# Fitting a minibinder to a DUF952 protein

The surface this binder covers belongs to a DUF952 domain-containing protein from Alphaproteobacteria. It includes a short helix with an acidic side chain, a strand running into a glycine-rich turn, and a histidine-bearing loop.

Target sequence: MPLIFKIESESVWREAVATGWYAGADVDRSDGFVHFSTAQQITETAQRHFRGRAGLLAVAFEASDFGDRLVWEPSRGGALFPHLYPAAEGARIGLDPTRALWTMELPLGSDGVPIIPDRILAC

Starting minibinder, 78 residues: SEEERKKQAFRAFLRSLTRAERAEFFAILMELYETGDRATYRAKRDAFLETLGGRVSVAEFDALIEYGFLYLDNNAYD

At the outset, the binder's first helix meets target Ser30 and Asp31, and its second lies along target Val71, Glu73, Pro74 and Tyr85. Its fourth helix meets the turn at target Pro74 to Gly77, and its tail reaches target His35. Every structure and outcome here is a model's prediction, plausible but never measured. Substitutions are always in the binder, and each mutant is built on, and compared with, the best design so far.

## The helices facing Asp31 and Pro74

Problem: Arg15 touches target Ser30 and Asp31. Leu72 rests on target Pro74 and Ser75, its backbone bonded to target Gly77, while Gln8 has no steady contact. Is predicted binding lost with Gln8→His, Arg15→Thr and Leu72→His?

Solution: Yes, it declines, and the model cannot place the binder confidently. Polar histidine may suit the proline poorly, but the three substitutions cannot be separated.

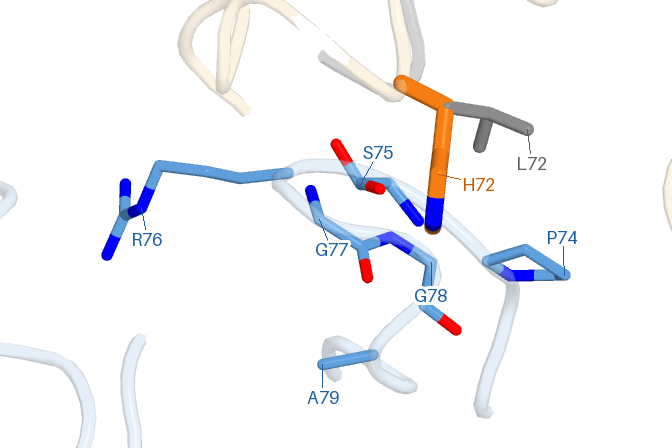
Leu72→His beside target Pro74, Ser75 and Gly77, with the old side chain gray, the new one orange and target residues blue. Each close-up shows one of several predicted models, with close polar atoms joined by dashes; the text follows the consensus of the predictions, so the two can differ.

Problem: Arg15 hydrogen-bonds to target Ser30's backbone, and Tyr71 grazes target Pro74 and Ser75. Do Arg15→Gln and Tyr71→Ile reduce predicted affinity?

Solution: No, it seems steady. Gln15 bonds to target Asp31's backbone and Ile71 leans on target Ser75, while Arg22 loses its hydrogen bond to target Tyr85. Position 15 apparently needs no charge.

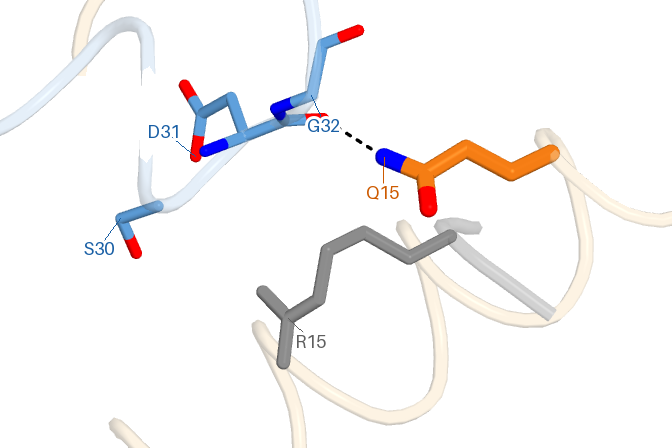
Arg15→Gln near target Ser30, Asp31 and Gly32.

Problem: Phe26 lies against target Glu73 and Pro74, and Asp73 holds no lasting contact. Which direction does modelled binding move with Phe26→Ile and Asp73→Asn?

Solution: Downward, with no reliable placement. Aromatic rings stack well on proline, so the missing ring is a suspect, though either substitution could contribute.

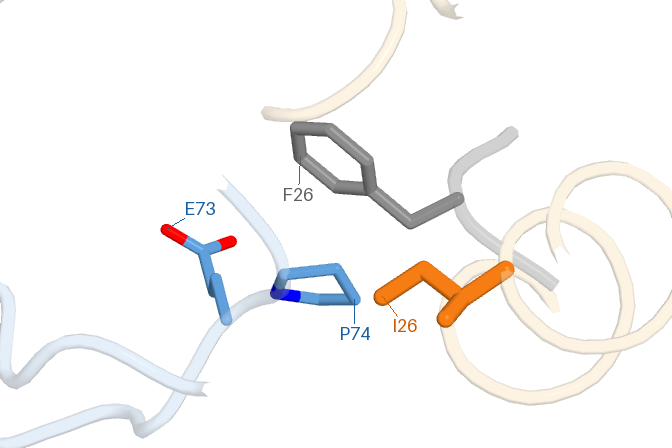
Phe26→Ile beside target Glu73 and Pro74.

## The fourth helix and the tail

Problem: Asn75, in the tail, only brushes target Arg76. Is predicted binding lost with Asn75→Asp?

Solution: No, it's gained, and this becomes the best design so far. Asp75 itself has no steady contact, but the backbones of Tyr77 and Asp78 now bond to target His49 and His35, respectively. Arg15 trades packing on target Asp31 for a bond to its backbone. The substitution may help indirectly, by settling the tail.

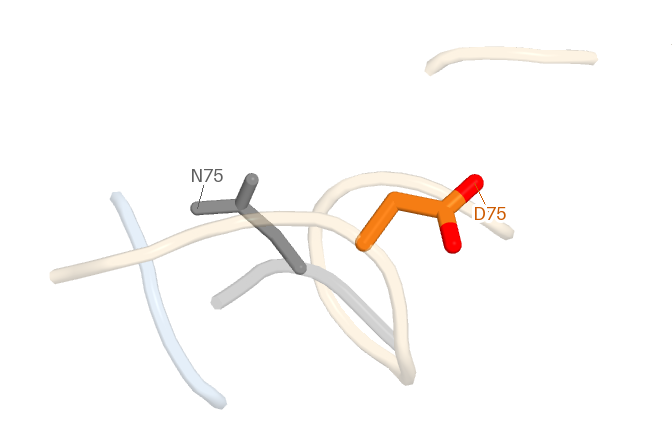
Asn75→Asp, with no target residue close enough to draw.

Problem: Leu70, in the fourth helix, makes no regular contact with the target. Does Leu70→Gly reduce predicted affinity?

Solution: Yes, it seems to decrease, and the binder's position becomes uncertain. Glycine is poor at holding a helix, so it probably loosens the support for nearby Leu72.

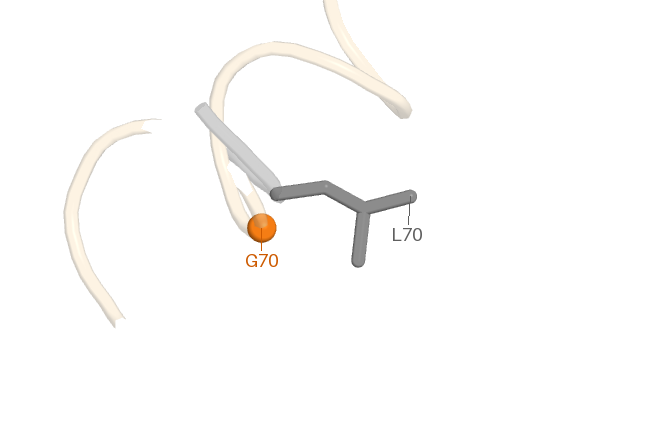
Leu70→Gly, with no target residue within drawing range.

## The arginines and their neighbours

Problem: Arg11 bonds to target Ser30 and forms a salt bridge with target Asp31. Arg22 pairs with target Glu73 and holds target Tyr85. Tyr77 nestles among target Val27, His35 and His49. Which direction does modelled binding move with Arg11→Met, Arg22→Gly and Tyr77→Asn?

Solution: Downward, and no convincing complex emerges. Charge pairing and aromatic packing are removed together, so no single loss can take the blame.

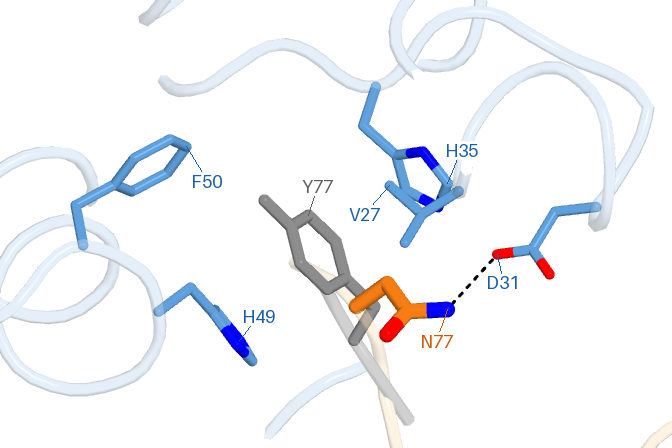
Tyr77→Asn among target Val27, His35, His49 and Phe50.

Problem: Arg15 now hydrogen-bonds to target Asp31's backbone. Is predicted binding lost with Arg15→Asn?

Solution: No, it's preserved, and the best design so far stays. Asn15 hardly reaches target Asp31, and Arg11 lets go of target Ser30. Neither hydrogen bond appears to matter much.

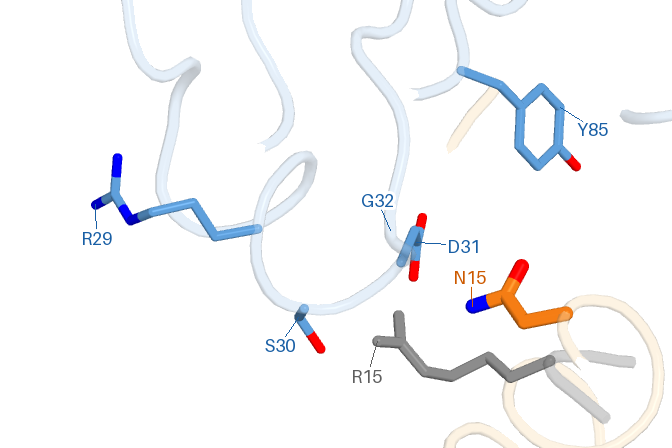
Arg15→Asn near target Ser30, Asp31 and Gly32.

Problem: Arg22 bridges to target Glu73 and both bonds to and lies against target Tyr85. Tyr71 skims target Pro74 and Ser75. Do Arg22→Asn and Tyr71→Met reduce predicted affinity?

Solution: Yes, it seems to decrease, leaving no trustworthy arrangement. Position 71 has tolerated a change before, so suspicion falls on Asn22, which lacks arginine's reach and charge.

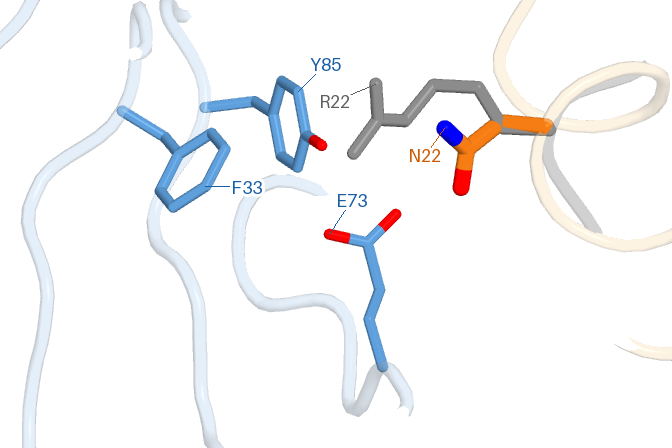
Arg22→Asn near target Phe33, Glu73 and Tyr85.

Problem: Arg15 bonds to target Asp31's backbone, and Arg19 to the backbones of target Asp68 and Pro86. Tyr33 has no steady partner. Which direction does modelled binding move with Arg15→Asn, Arg19→Lys and Tyr33→Arg?

Solution: Sharply upward, and all three are carried forward. Asn15 bonds to target Asp31's backbone, Lys19 keeps the target Asp68 bond and lies on target Val71, and Arg33 grazes target Gly77 and Gly78. In the tail, Asp78 exchanges earlier bonds for new ones to target His35 and Ser75. Asn15 alone was neutral, so the gain probably needs at least one of the other two.

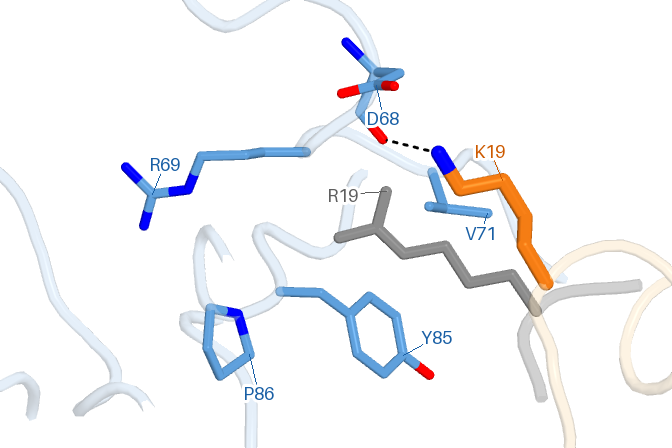
Arg19→Lys near target Asp68, Val71, Tyr85 and Pro86.

## The glycine-rich turn and the histidines

Problem: Asn15 bonds to target Asp31, Met30 covers target Pro74 and Gly78, and Arg33 just reaches the same turn. Is predicted binding lost with Asn15→Val, Met30→Lys and Arg33→Lys?

Solution: Yes, it declines steeply, and the model finds no dependable fit. Lys30 puts a charge where a greasy side chain met proline, a plausible cause, although Val15 also gives up a hydrogen bond.

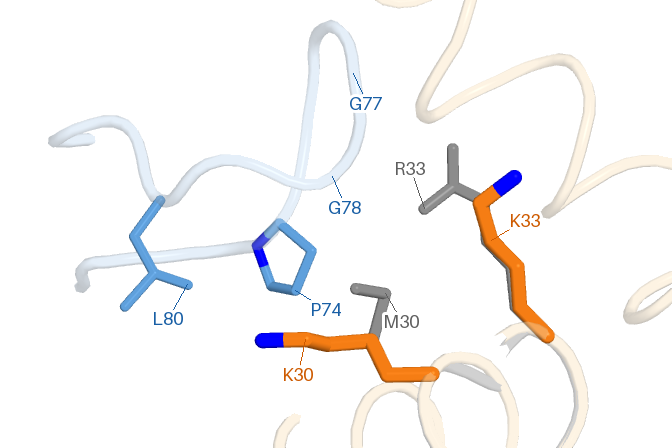
Met30→Lys and Arg33→Lys near target Pro74, Gly77 and Gly78.

Problem: Asn15 holds target Asp31's backbone, Leu72 covers target Pro74, Ser75 and Gly78, and Tyr77 sits against target Val27, His35 and His49. Do Asn15→Ser, Leu72→Val and Tyr77→Glu reduce predicted affinity?

Solution: Yes, it seems to decrease greatly. Ser15 scarcely meets target Asp31. Val72 and Glu77 keep their backbone bonds, but Val72 loses its packing and Glu77 packs only on target Val27. Backbone bonds seem unable to make up for lost side-chain contact.

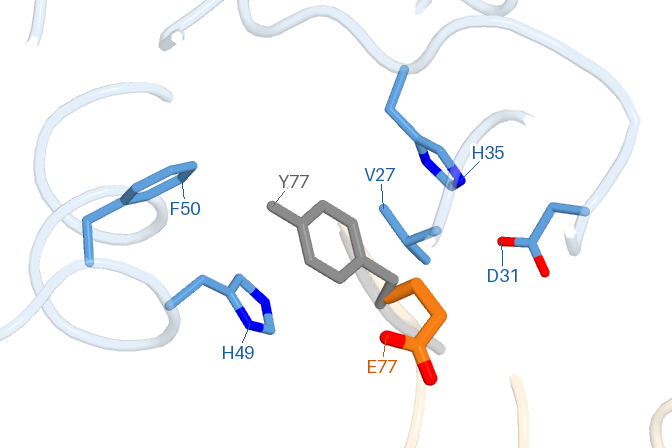
Tyr77→Glu among target Val27, His35 and His49.

Problem: Ala76 rests on target Ser75, and Glu3 has no stable contact. Which direction does modelled binding move with Glu3→Ala and Ala76→Pro?

Solution: Far downward. Ala3 stays out of contact, while Pro76's backbone bonds to target His49. Tyr77 reaches target Phe50, and Asp78 gains target Ser37 but loses its bonds to target His35 and Ser75. Rigid proline probably steers the tail into a poorer position.

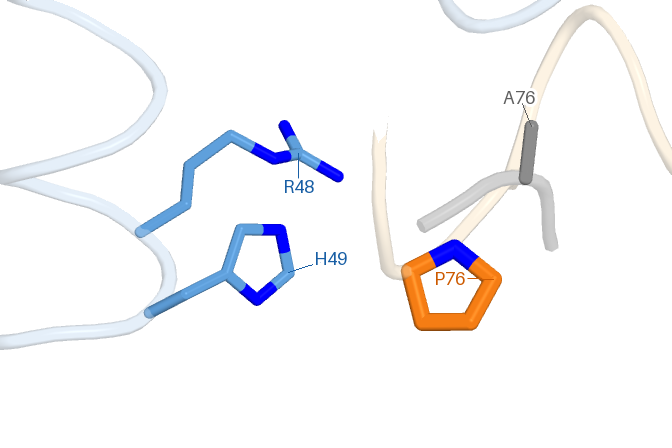
Ala76→Pro near target Arg48 and His49.

Problem: Arg11 lies on target Asp31 and Phe33, Phe26 on target Glu73 and Pro74, and Tyr77 on target Val27, His35 and His49. Is predicted binding lost with Arg11→Tyr, Phe26→Ile and Tyr77→His?

Solution: Yes, it declines heavily, with no clear docking position. Separate patches change at once, so the cost of each is unknown.

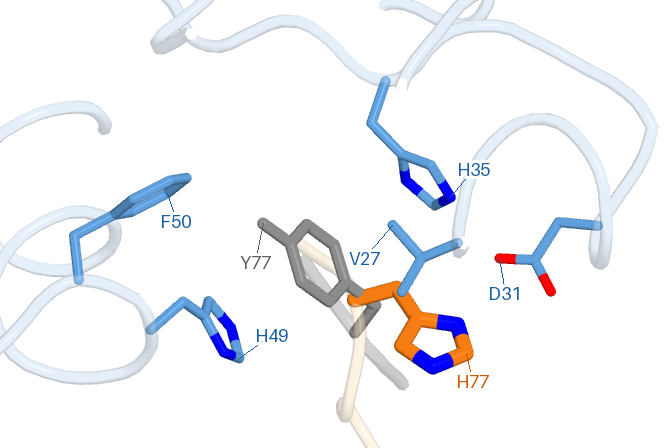
Tyr77→His among target Val27, His35 and His49.

## The rim of the interface

Problem: Neither Glu4 nor Glu34 touches the target consistently. Do Glu4→Lys and Glu34→Arg reduce predicted affinity?

Solution: No, it seems to increase, and both join the best design so far. Neither new residue makes a steady contact, so contacts do not explain the gain. A more positive binder may suit this target's acidic side chains at a distance.

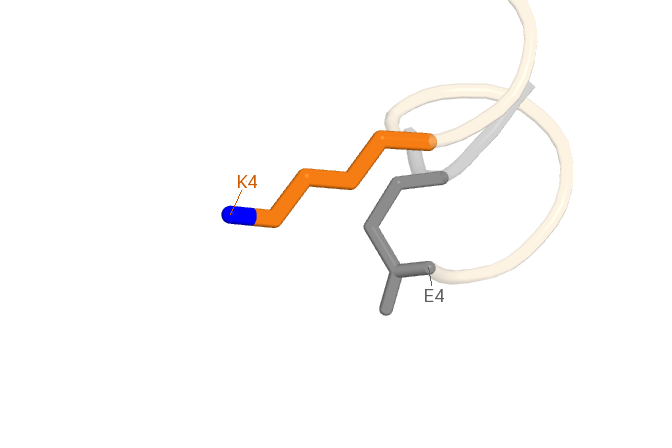
Glu4→Lys, with no target residue near enough to show.

Problem: Lys19 leans on target Val71, and Ala76 on target Ser75. Which direction does modelled binding move with Lys19→Arg and Ala76→Pro?

Solution: Steeply downward, despite added contacts. Arg19 keeps target Val71 and bonds to target Asp68's backbone, Pro76 meets target His49 and Arg76, and Asp75 pairs with target Arg48. Proline again seems to redirect the tail, though reversing the lysine substitution may also cost something.

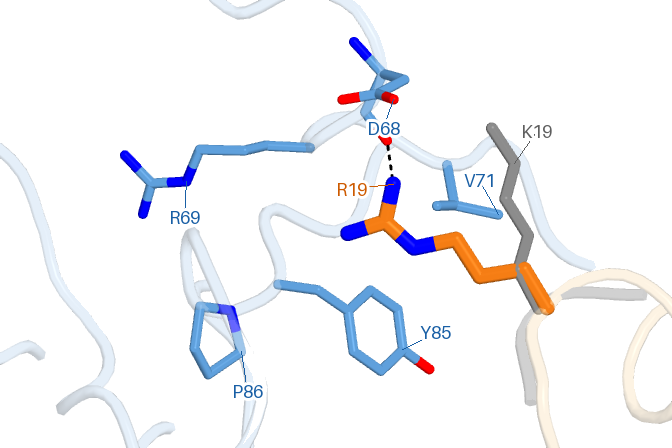
Lys19→Arg near target Asp68, Val71 and Tyr85.

## The patches around Pro74 and Asp31

Problem: Tyr71 lightly touches target Pro74 and Ser75, while Leu72 presses on both and bonds through its backbone to target Gly77. Is predicted binding lost with Tyr71→Ile and Leu72→Asn?

Solution: Yes, it declines sharply, and the model cannot settle on a complex. Ile71 was tolerated earlier, which points to polar Asn72 as a poor replacement for leucine.

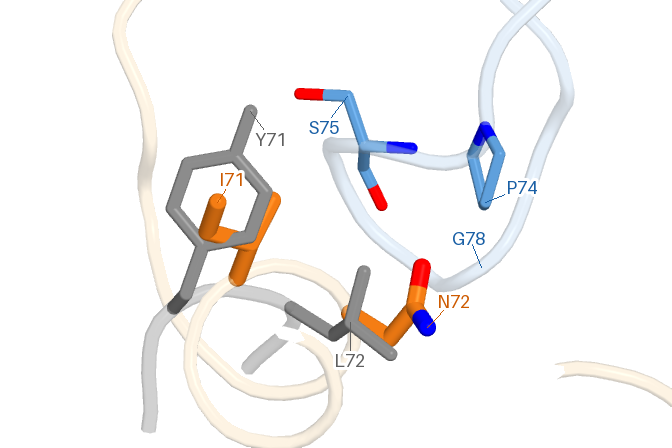
Leu72→Asn and Tyr71→Ile beside target Pro74, Ser75 and Gly78.

Problem: Arg11 forms a salt bridge with target Asp31 and lies against target Phe33. Leu70 has no steady contact. Do Arg11→Lys and Leu70→Gly reduce predicted affinity?

Solution: Yes, it seems to decrease markedly. Lys11 keeps the salt bridge but leaves target Phe33, and Gly70 stays out of contact. Gly70 was unfavorable alone, so lysine's share is uncertain.

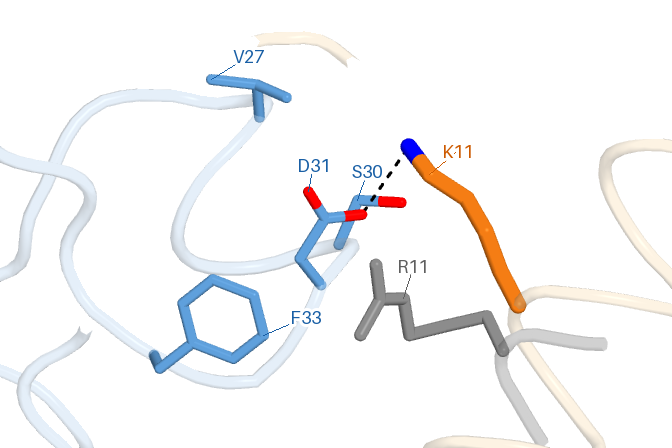
Arg11→Lys near target Asp31 and Phe33.

Problem: Arg11 holds target Asp31 and Phe33, Leu72 covers target Pro74 and Ser75, and Tyr77 meets target Val27, His35 and His49. Which direction does modelled binding move with Arg11→Leu, Leu72→Phe and Tyr77→Phe?

Solution: A long way downward. The phenylalanines keep the old contacts, with Phe72 adding target Gly78 and Phe77 adding target Phe50. Leu11 still touches target Asp31 but loses the salt bridge and target Phe33. That loss is the most visible explanation, though it is not isolated.

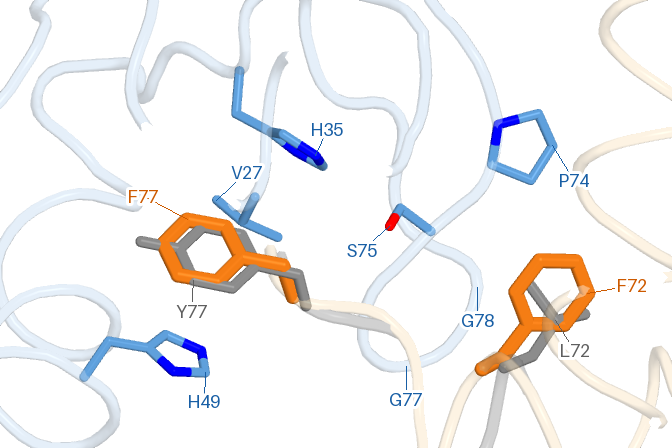
Tyr77→Phe and Leu72→Phe near target His35, His49, Pro74 and Ser75.

Problem: Phe26 still lies across target Glu73 and Pro74. Is predicted binding lost with Phe26→Ile alone?

Solution: Yes, it declines greatly, and the binder has no assured placement. This time the substitution is isolated. A branched hydrophobic side chain apparently cannot replace the broad, flat ring.

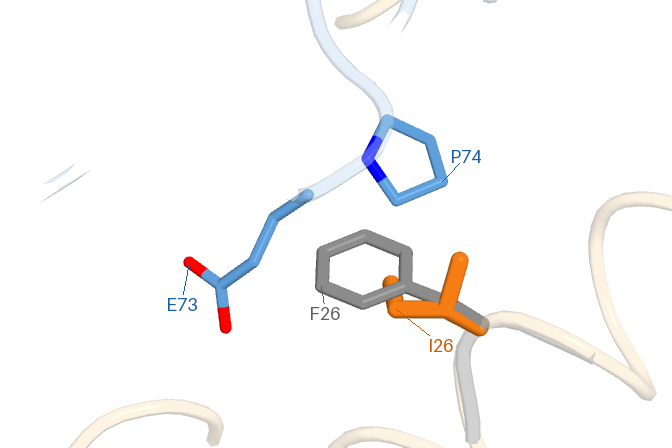
Phe26→Ile next to target Glu73 and Pro74.

## What this target wants

The best design overall carries Glu4→Lys, Arg15→Asn, Arg19→Lys, Tyr33→Arg, Glu34→Arg and Asn75→Asp. It is predicted to bind far better than the start, with a confidently modelled interface.

Final sequence: SEEKRKKQAFRAFLNSLTKAERAEFFAILMELRRTGDRATYRAKRDAFLETLGGRVSVAEFDALIEYGFLYLDNDAYD

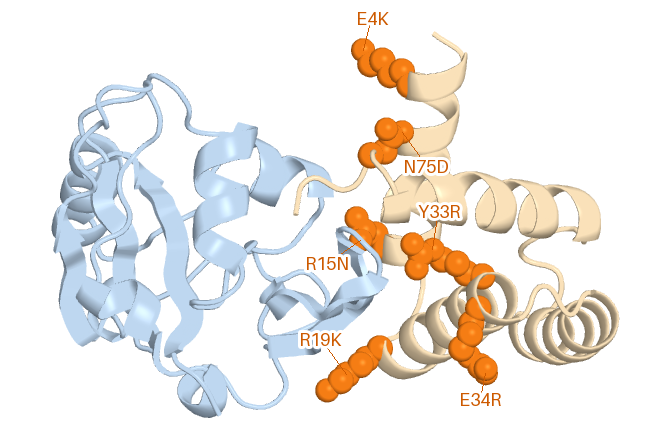
The final complex, with the target pale blue, the binder pale orange and side chains that differ from the start as orange spheres.

The predictions favor a nonpolar cover over target Pro74, made of the binder's Phe26, Met30 and Leu72, with Leu72's backbone bonded to target Gly77. The evidence is clearest for the ring at position 26. On either side, they favor long, positive side chains: Arg11 against target Asp31 and Phe33, and Arg22 against target Glu73 and Tyr85. In the tail, they favor Tyr77 among target Val27, His35 and His49, and Asp78 bonded to target His35, Ser75 and His83. Support for these other positions comes from contacts and combined substitutions, so it is less certain.

At the edges, the predictions accept a neutral amide at position 15, and favor Asp75 and, as groups, Lys19 with Arg33 and Lys4 with Arg34. They argue against glycine at position 70, proline at 76, polar or shortened side chains over target Pro74, and removing the charges at 11 and 22.